The target is a JAB domain-containing protein from Alphaproteobacteria.

Target sequence: MDFHPCKSSGGLPVNVHFKIRAPLLDAIRGDLRRRHAFAYERVGWISAGVSRIGDGSLFLLAQDYHPVEDADYIDDPSVGAMMGSKAIRKALQRSYQSRTAALHVHMHEHRGRPGFSGTDIRENAKFVPDFFNVAAHVPHGAIVLSADNIAGDLWLARGQGPLPIARFTAVGATLWMEGAMS

Starting minibinder sequence: MTADEIIALFFQHLTPEQAKGKPKEQVKDMFYDFVLHEMPDVTAEEWHEIAEKFIVRLDEIKAQ

The predicted pose of the binder on its target:
């Protein structure tokens, strides 16, 4: 990935990394696959610690996952399912209390690189500003999963985003380093 | 594990001479992945200290 000073977005260059323990990612996928009485897709929230490094890197260190409770879904045939205002308020409170980034997460059932739908993009843009009203000191955003891959967008502050998350690492048992295998 | 300890451990696996011969961004990515593997419960504050110290040390190595 080439990293250049970003003149088209009007901000300082930021390279966003998302790190997650493999067992936590597996648990998130397991939860999101669960059937719901009327929702086509489940949603949840990842809480991530934030570290800004002087070289322009920003790290999101995933700490916890909070599924949206079944009772907090709204049955809306036009969009399949939506989380209600109660689910959003719970996520806001957690982000404020823990000083963590709030990352919305949902999953598509396919393999390969996932993407945000047009509906996802519009809904993300609507709810993200609410987080900056409450927890303005950390970034916020959204993650989308597939069966074997991940993508995401991050807002650094109100009106500053979305910025694609450039790098994802699921930390597991495999360690591959030059010199480590000599 | 302290920042100094994890940095020293990394350089046992990738010597400073080997690191000097690689693109700086590649070495940083290798180190970041290494730390998260060795310290899966690292906090954001610990990570910040570790990463900042490593960048300084890598800049010193590259300047030699």
């Amino acid at each position: 990935m080439d990293f250049h000073p970003c003149k088209s977005s009007g901000g300082l260059p930021v390279n966003v990394h998302f790190k997650i323990r493999a067992p936590l990612l597996d648990a998130i996928r397991g939860d999101l696959r669960r059937r719901h009485a009327f929702a086509y897709e489940r949603v949840g929230w990842i809480s991530a610690g934030v570290s800004r490094i002087g070289d322009g890197s920003l790290f999101l260190l995933a700490q916890d996952y909070h599924p949206v409770e079944d009772a907090d879904y709204i049955d809306d045939p036009s969009v399949g399912a939506m989380m209600g205002s109660k689910a959003i308020r719970k996520a806001l409170q957690r982000s404020y209390q823990s000083r963590t980034a709030a990352l919305h997460v949902h999953m598509h059932e396919h393999r390969g690189r996932p993407g945000f739908s047009g509906t996802d993009i519009r809904e993300n843009a609507k709810f993200v500003p609410d987080f900056f009203n409450v927890a303005a000191h950390v970034p916020h955003g959204a993650i989308v999963l597939s069966a074997d891959n991940i993508a995401g967008d991050l807002w650094l502050a109100r009106g500053q985003g979305p910025l694609p998350i450039a790098r994802f690492t699921a930390v597991g048992a495999t360690l591959w380093m030059e010199g480590a295998m000599s | 594990m302290t920042a100094d300890e994890i940095i020293a451990l990394f350089f046992q696996h990738l010597t400073p001479e080997q690191a000097k011969g690689k693109p700086k961004e590649q070495v940083k990515d290798m180190f970041y992945d290494f730390v998260l593997h060795e310290m899966p419960d690292v906090t954001a504050e610990e990570w910040h200290e570790i990463a900042e110290k490593f960048i300084v040390r890598l800049d010193e190595i590259k300047a030699q």

Every structure and every effect on binding described here came from computational prediction, and none was measured.

## Variant 1: His37Asp

We began with His37Asp, in the binder's third helix. The histidine lay against the target's Ala173 and Leu175 and hydrogen-bonded to the backbone of Gly172.

The variant ranked lower than the starting design, which remained the parent. The aspartate only grazed target residues Val171 to Ala173, and the binder's Asp33 lost its hydrogen bond to the target's Thr169. A short, charged side chain was probably a poor match for this largely nonpolar stretch.

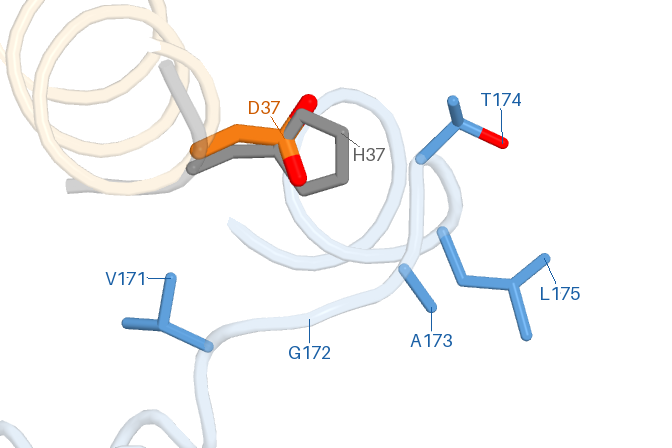
His37Asp beside target residues Val171 to Leu175, with the old side chain in gray, the new one in orange and the target's residues in blue. In every panel, a dashed line is a polar contact in that particular model; a bond that most other predictions lack is treated as absent in the text.

## Variant 2: His13Lys

His13Lys altered a residue in the binder's first helix that had no stable contact with the target.

This variant came out ahead in the prediction and became the parent. The lysine made no lasting contact either, and the hydrogen bonds from binder Asp33 to target Thr169 and from binder His37 to target Gly172 disappeared. The contacts did not explain the gain.

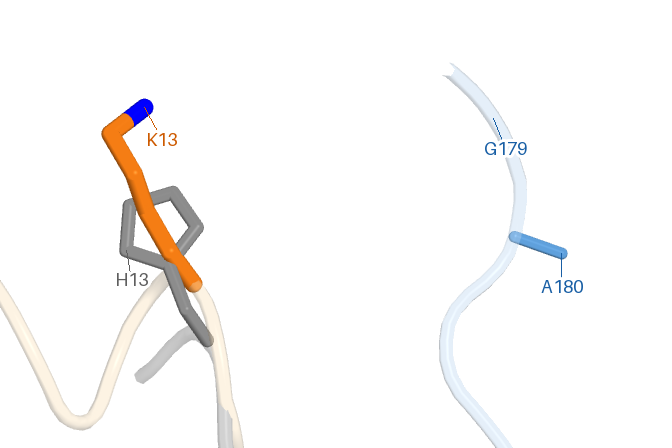
His13Lys, shown with the target's Gly179 and Ala180.

## Variant 3: Glu25Asp

Glu25Asp shortened an acidic side chain in the binder's third helix. The glutamate had only brushed the target's Met1.

By the score, the variant was inferior, and we kept the parent. The aspartate had no consistent partner, but so faint a contact was a weak explanation. Aspartate favors helices less than glutamate does, which may have mattered more.

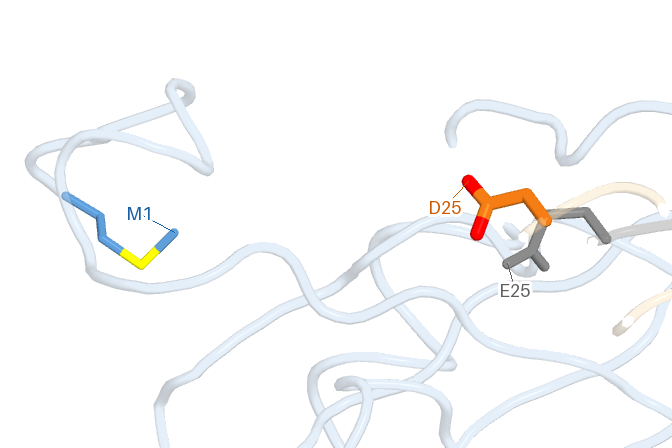
Glu25Asp, shown with the target's Met1.

## Variant 4: Lys22Tyr/Trp47Phe

Next came a pair, Lys22Tyr/Trp47Phe. The binder's Lys22 sat in a loop without a regular target contact, while Trp47, in the fourth helix, rested on the target's strand residues Ser51, Phe59 and Leu61.

Together the changes were predicted to be deleterious, and the parent stayed. Tyr22 found no partner, and Phe47 kept Phe59 and Leu61 but not Ser51. The binder's Leu36 and Met39 gained backbone hydrogen bonds with the target's Arg21, while its Ala51 and Ile55 came away from target Ile53 and Asp55. This variant alone could not tell us which change was responsible.

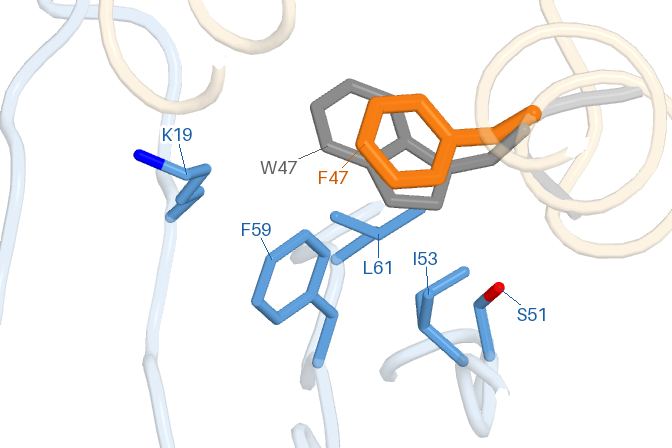
Trp47Phe among the target's Lys19, Ser51, Ile53, Phe59 and Leu61.

## Variant 5: Lys22Tyr

Lys22Tyr was then made alone, at the same loop position that had no steady hold on the target.

It came out behind the parent and was dropped. The tyrosine again made no stable contact, although the binder's Asp33 gained a salt bridge with the target's Arg167. The contacts left the decline unexplained, but this change could have accounted for at least part of the preceding result.

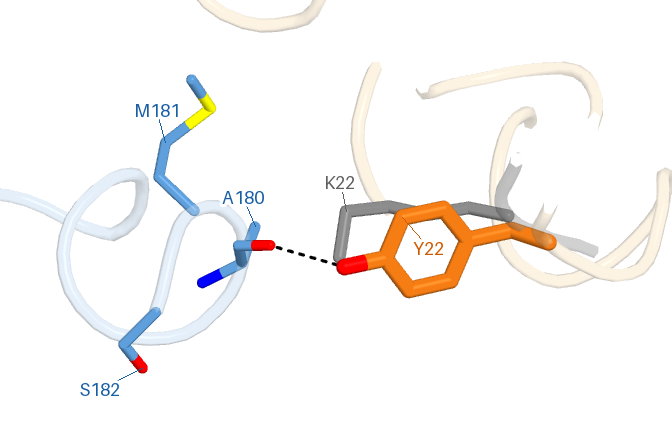
Lys22Tyr, shown with the target's Ala180, Met181 and Ser182.

## Variant 6: Ala44Gly

Ala44Gly removed a methyl group from the binder's fourth helix, where the alanine nestled against the target's Gly49 and Val50.

The variant ranked far lower, so the parent stood. The binder shifted, leaving the glycine just within reach of the target's Gln63. Along the same helix, Trp47 lost target Phe59, His48 lost its hydrogen bond to the backbone of target Arg52, and Ala51 left target Ile53. New contacts from the third helix evidently did not compensate. The methyl group probably seated the helix on the strand, and glycine's flexibility may have added to the cost.

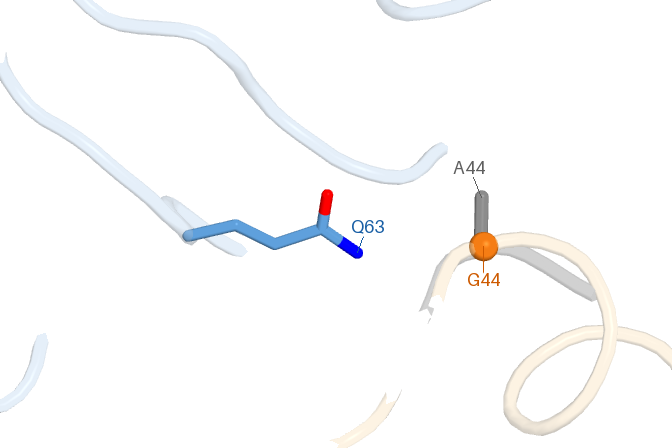
Ala44Gly near the target's Gln63, with the old binder laid onto the new pose.

## Variant 7: Leu36Ile

Leu36Ile moved the branch point of a side chain in the binder's third helix. The leucine touched the target's Lys19 and Val171.

The change was predicted to be deleterious and was not kept. Isoleucine retained Lys19 but lost Val171, while the binder's Tyr32 gained a hydrogen bond to the target's Asp55. Branching next to the backbone may have suited both the helix and this surface less well.

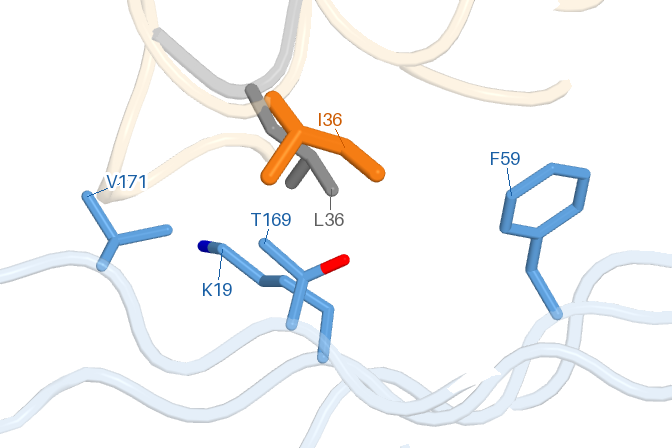
Leu36Ile with the target's Lys19, Phe59, Thr169 and Val171, the old binder laid onto the new pose.

## Variant 8: Glu52Lys

Glu52Lys reversed a charge in the binder's fourth helix. The glutamate lay along the target's Ile53 and hydrogen-bonded to the backbone of Gly54.

The prediction put this variant behind the parent, which we retained. Lysine made no lasting contact, and the binder's Ile55 lost touch with the target's Asp55. A carboxylate can accept a hydrogen bond from a backbone amide, whereas lysine's amino group cannot, so the change probably released a tether to this target loop.

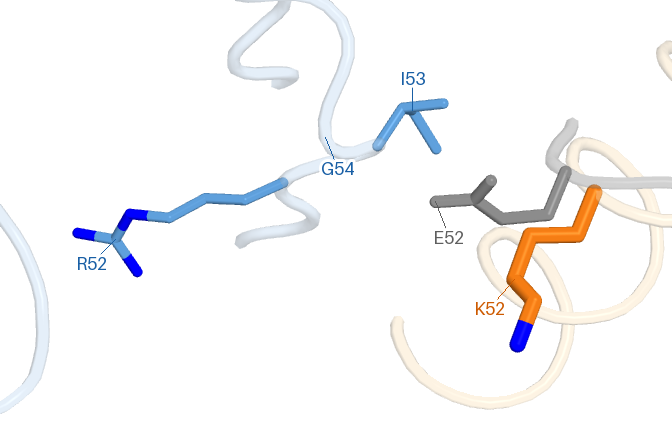
Glu52Lys beside the target's Arg52, Ile53 and Gly54.

## Variant 9: Glu25Gln/Ile55Leu

Glu25Gln/Ile55Leu altered the binder's third and fourth helices together. Glu25 had skimmed the target's Met1, and Ile55 had leaned on the target's Asp55.

The pair was superior by the score and gave us a new parent. Gln25 had no regular partner and Leu55 still met Asp55, but the pose shifted. The binder's Tyr32 now hydrogen-bonded to target Asp55, its Pro40 made a backbone hydrogen bond with target Lys19, and its Asp41 formed a salt bridge with target Arg21. In exchange, binder Asp33 lost its salt bridge with Lys19, and binder Leu36 left target Val171. The new seating may have explained the gain, but neither change could be credited separately.

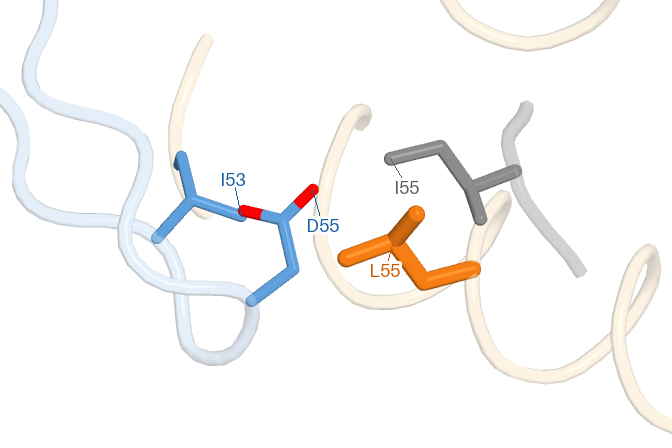
Ile55Leu beside the target's Ile53 and Asp55.

## Variant 10: Trp47Phe

Trp47Phe was now made by itself. In this parent, the binder's tryptophan covered the target's Phe59 and Leu61.

The variant ranked higher and took over as the parent. Phenylalanine kept both partners and also reached the target's Ile53, suggesting that the smaller ring fitted this hydrophobic patch more snugly. Its earlier showing may have reflected the accompanying Lys22Tyr, the different parent, or both.

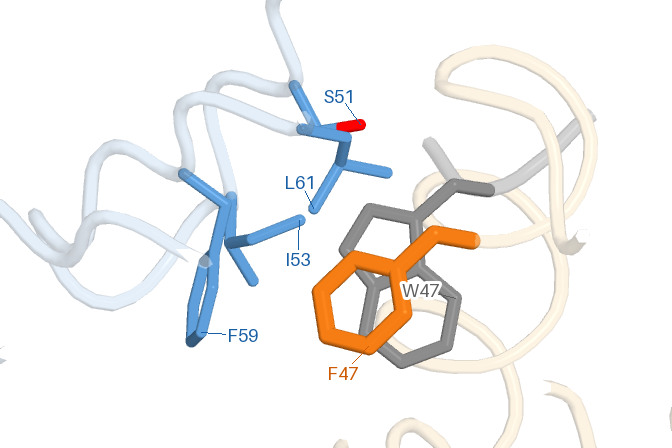
Trp47Phe among the target's Ser51, Ile53, Phe59 and Leu61.

## Variant 11: Lys13His/His37Tyr

Lys13His/His37Tyr restored the original residue in the binder's first helix and enlarged a ring in the third. Lys13 had no stable target contact, and His37 rested on the target's Val171.

This combination came out far behind in the prediction and was discarded. In a shifted pose, His13 touched the target's Met177, while Tyr37 lay on target Ala173 and Leu175 and hydrogen-bonded to the Ala173 backbone. The binder's Leu36 lost target Phe59, and its Pro40 and Asp41 lost their bonds to target Lys19 and Arg21. The new contacts may have drawn the binder out of a more favorable position. Undoing His13Lys plausibly contributed, so tyrosine could not take all the blame.

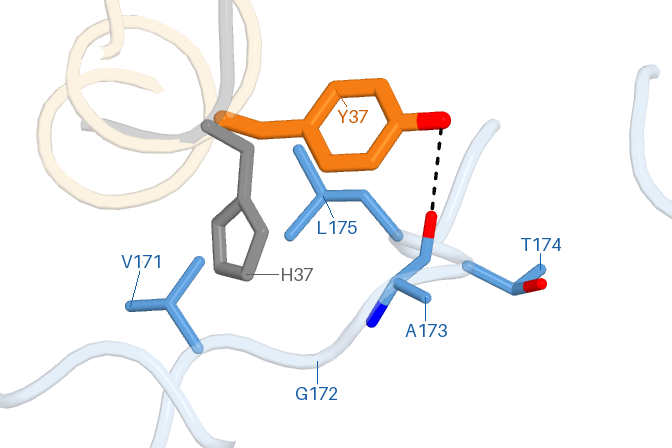
His37Tyr beside target residues Val171 to Leu175, with the old binder laid onto the new pose.

## Variant 12: Glu38Ser

Glu38Ser replaced a residue in the binder's third helix that had no persistent target partner.

The change was predicted to be neutral, and we stayed with the parent. Serine made no steady contact either, consistent with a position that contributed little to the interface.

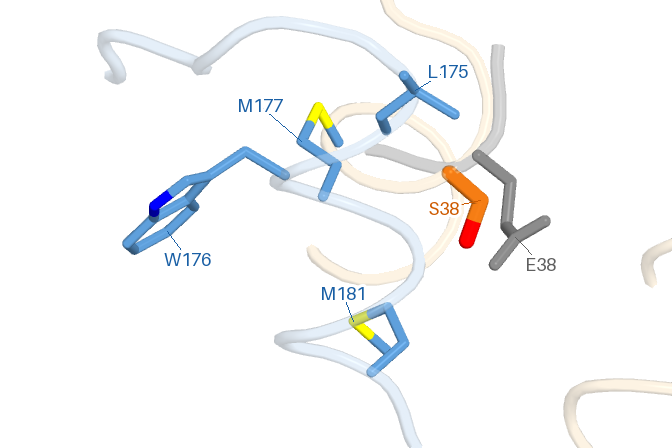
Glu38Ser, shown with the target's Leu175, Trp176, Met177 and Met181.

## Variant 13: Tyr32Gly

Tyr32Gly removed a whole side chain from the binder's third helix. The tyrosine lay against the target's Phe59 and hydrogen-bonded to its Asp55.

The variant was far inferior by the score and was set aside. Glycine only grazed the target's Lys19, and the binder moved, bringing its Phe10 and Lys13 onto target Trp176 and Met177. Meanwhile binder Leu36, His37 and Pro40 lost target Phe59, Val171 and Lys19, respectively. Tyrosine had probably anchored the pose through both ring and hydroxyl, and glycine may also have loosened the helix.

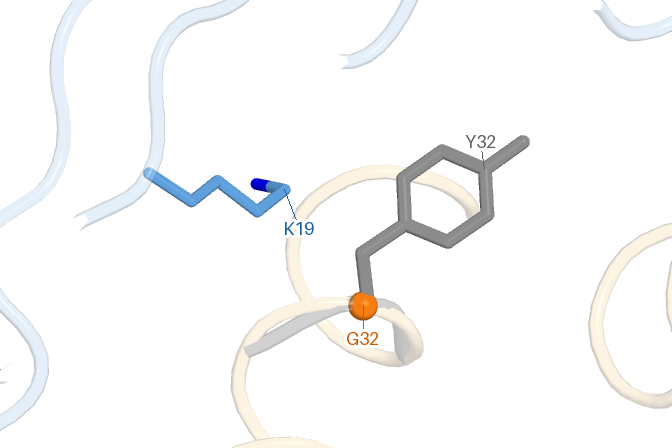
Tyr32Gly near the target's Lys19, with the old binder laid onto the new pose.

## Variant 14: Asp33Ala/Ala51Glu

Asp33Ala/Ala51Glu took a charge from the binder's third helix and added one to the fourth. Asp33 lightly touched the target's Arg167 and Thr169, and Ala51 sat against the target's Ile53.

The pair ranked far lower, leaving the parent in place. The prediction could not place the binder with confidence, so there were no reliable new contacts to read. A larger, charged residue against nonpolar Ile53 was a plausible cause, but the loss of Asp33 could not be excluded.

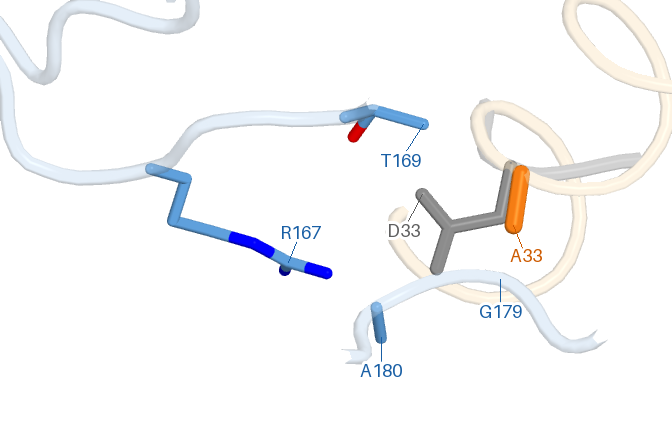
Asp33Ala with the target's Arg167, Thr169, Gly179 and Ala180, the variant laid onto the earlier design's pose.

## Variant 15: Lys28Arg

Lys28Arg exchanged basic residues in the binder's third helix, where the lysine formed a salt bridge with the target's Asp55.

The variant ranked about level with the parent and was not adopted. Arginine kept the salt bridge and also lay against Asp55. The binder's Tyr32 added contacts with target Ile53 and Asp55, and its Pro40 with target Val171. Since these brought no clear gain, the shared positive charge was probably what counted.

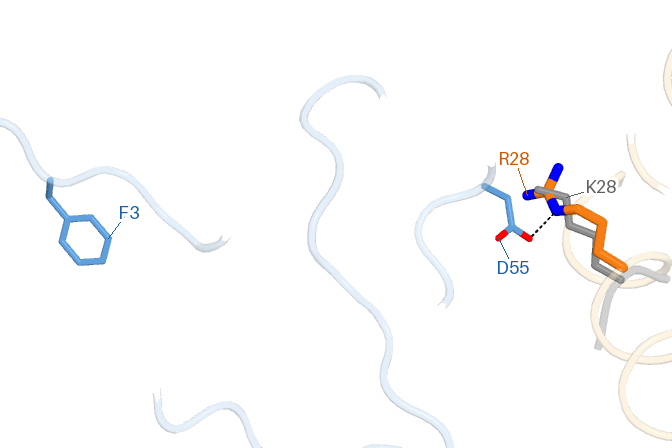
Lys28Arg, shown with the target's Phe3 and Asp55.

## What the predictions favored

The best design was variant 10, carrying His13Lys/Glu25Gln/Trp47Phe/Ile55Leu. It ranked far higher than the start, with a confidently predicted interface.

Final sequence: MTADEIIALFFQKLTPEQAKGKPKQQVKDMFYDFVLHEMPDVTAEEFHEIAEKFLVRLDEIKAQ

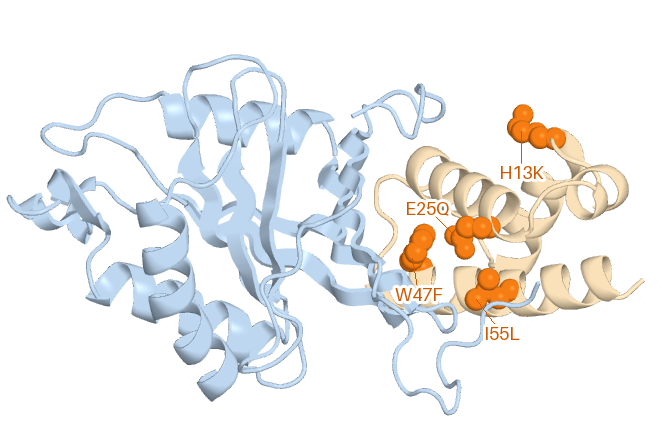
The final complex, with the target in pale blue, the binder in pale orange and the side chains that differ from the start as orange spheres.

The predictions favored a binder that covered the target's hydrophobic strand residues Ile53, Phe59 and Leu61. On the binder, that meant tyrosine at 32, leucine at 36 and, in the final setting, phenylalanine at 47. Small alanines at 44 and 51 lay close against the strand, with Leu55 and His37 touching target Asp55 and Val171, respectively.

Polar contacts surrounded this core. The target's Asp55 was met by a basic residue at binder position 28 and by the hydroxyl of Tyr32. Binder Asp29 and Asp41 paired with target Arg167 and Arg21, and binder His48 and Glu52 bonded to the target backbone at Arg52 and Gly54, though of these four only Glu52 was varied. Lysine was preferred to histidine at binder position 13, for reasons the contacts did not reveal.

The predictions argued most strongly against glycine at binder positions 32 and 44, and against the pairs Lys13His/His37Tyr and Asp33Ala/Ala51Glu. They also disfavored tyrosine at 22, aspartate at 25 or 37, isoleucine at 36 and lysine at 52.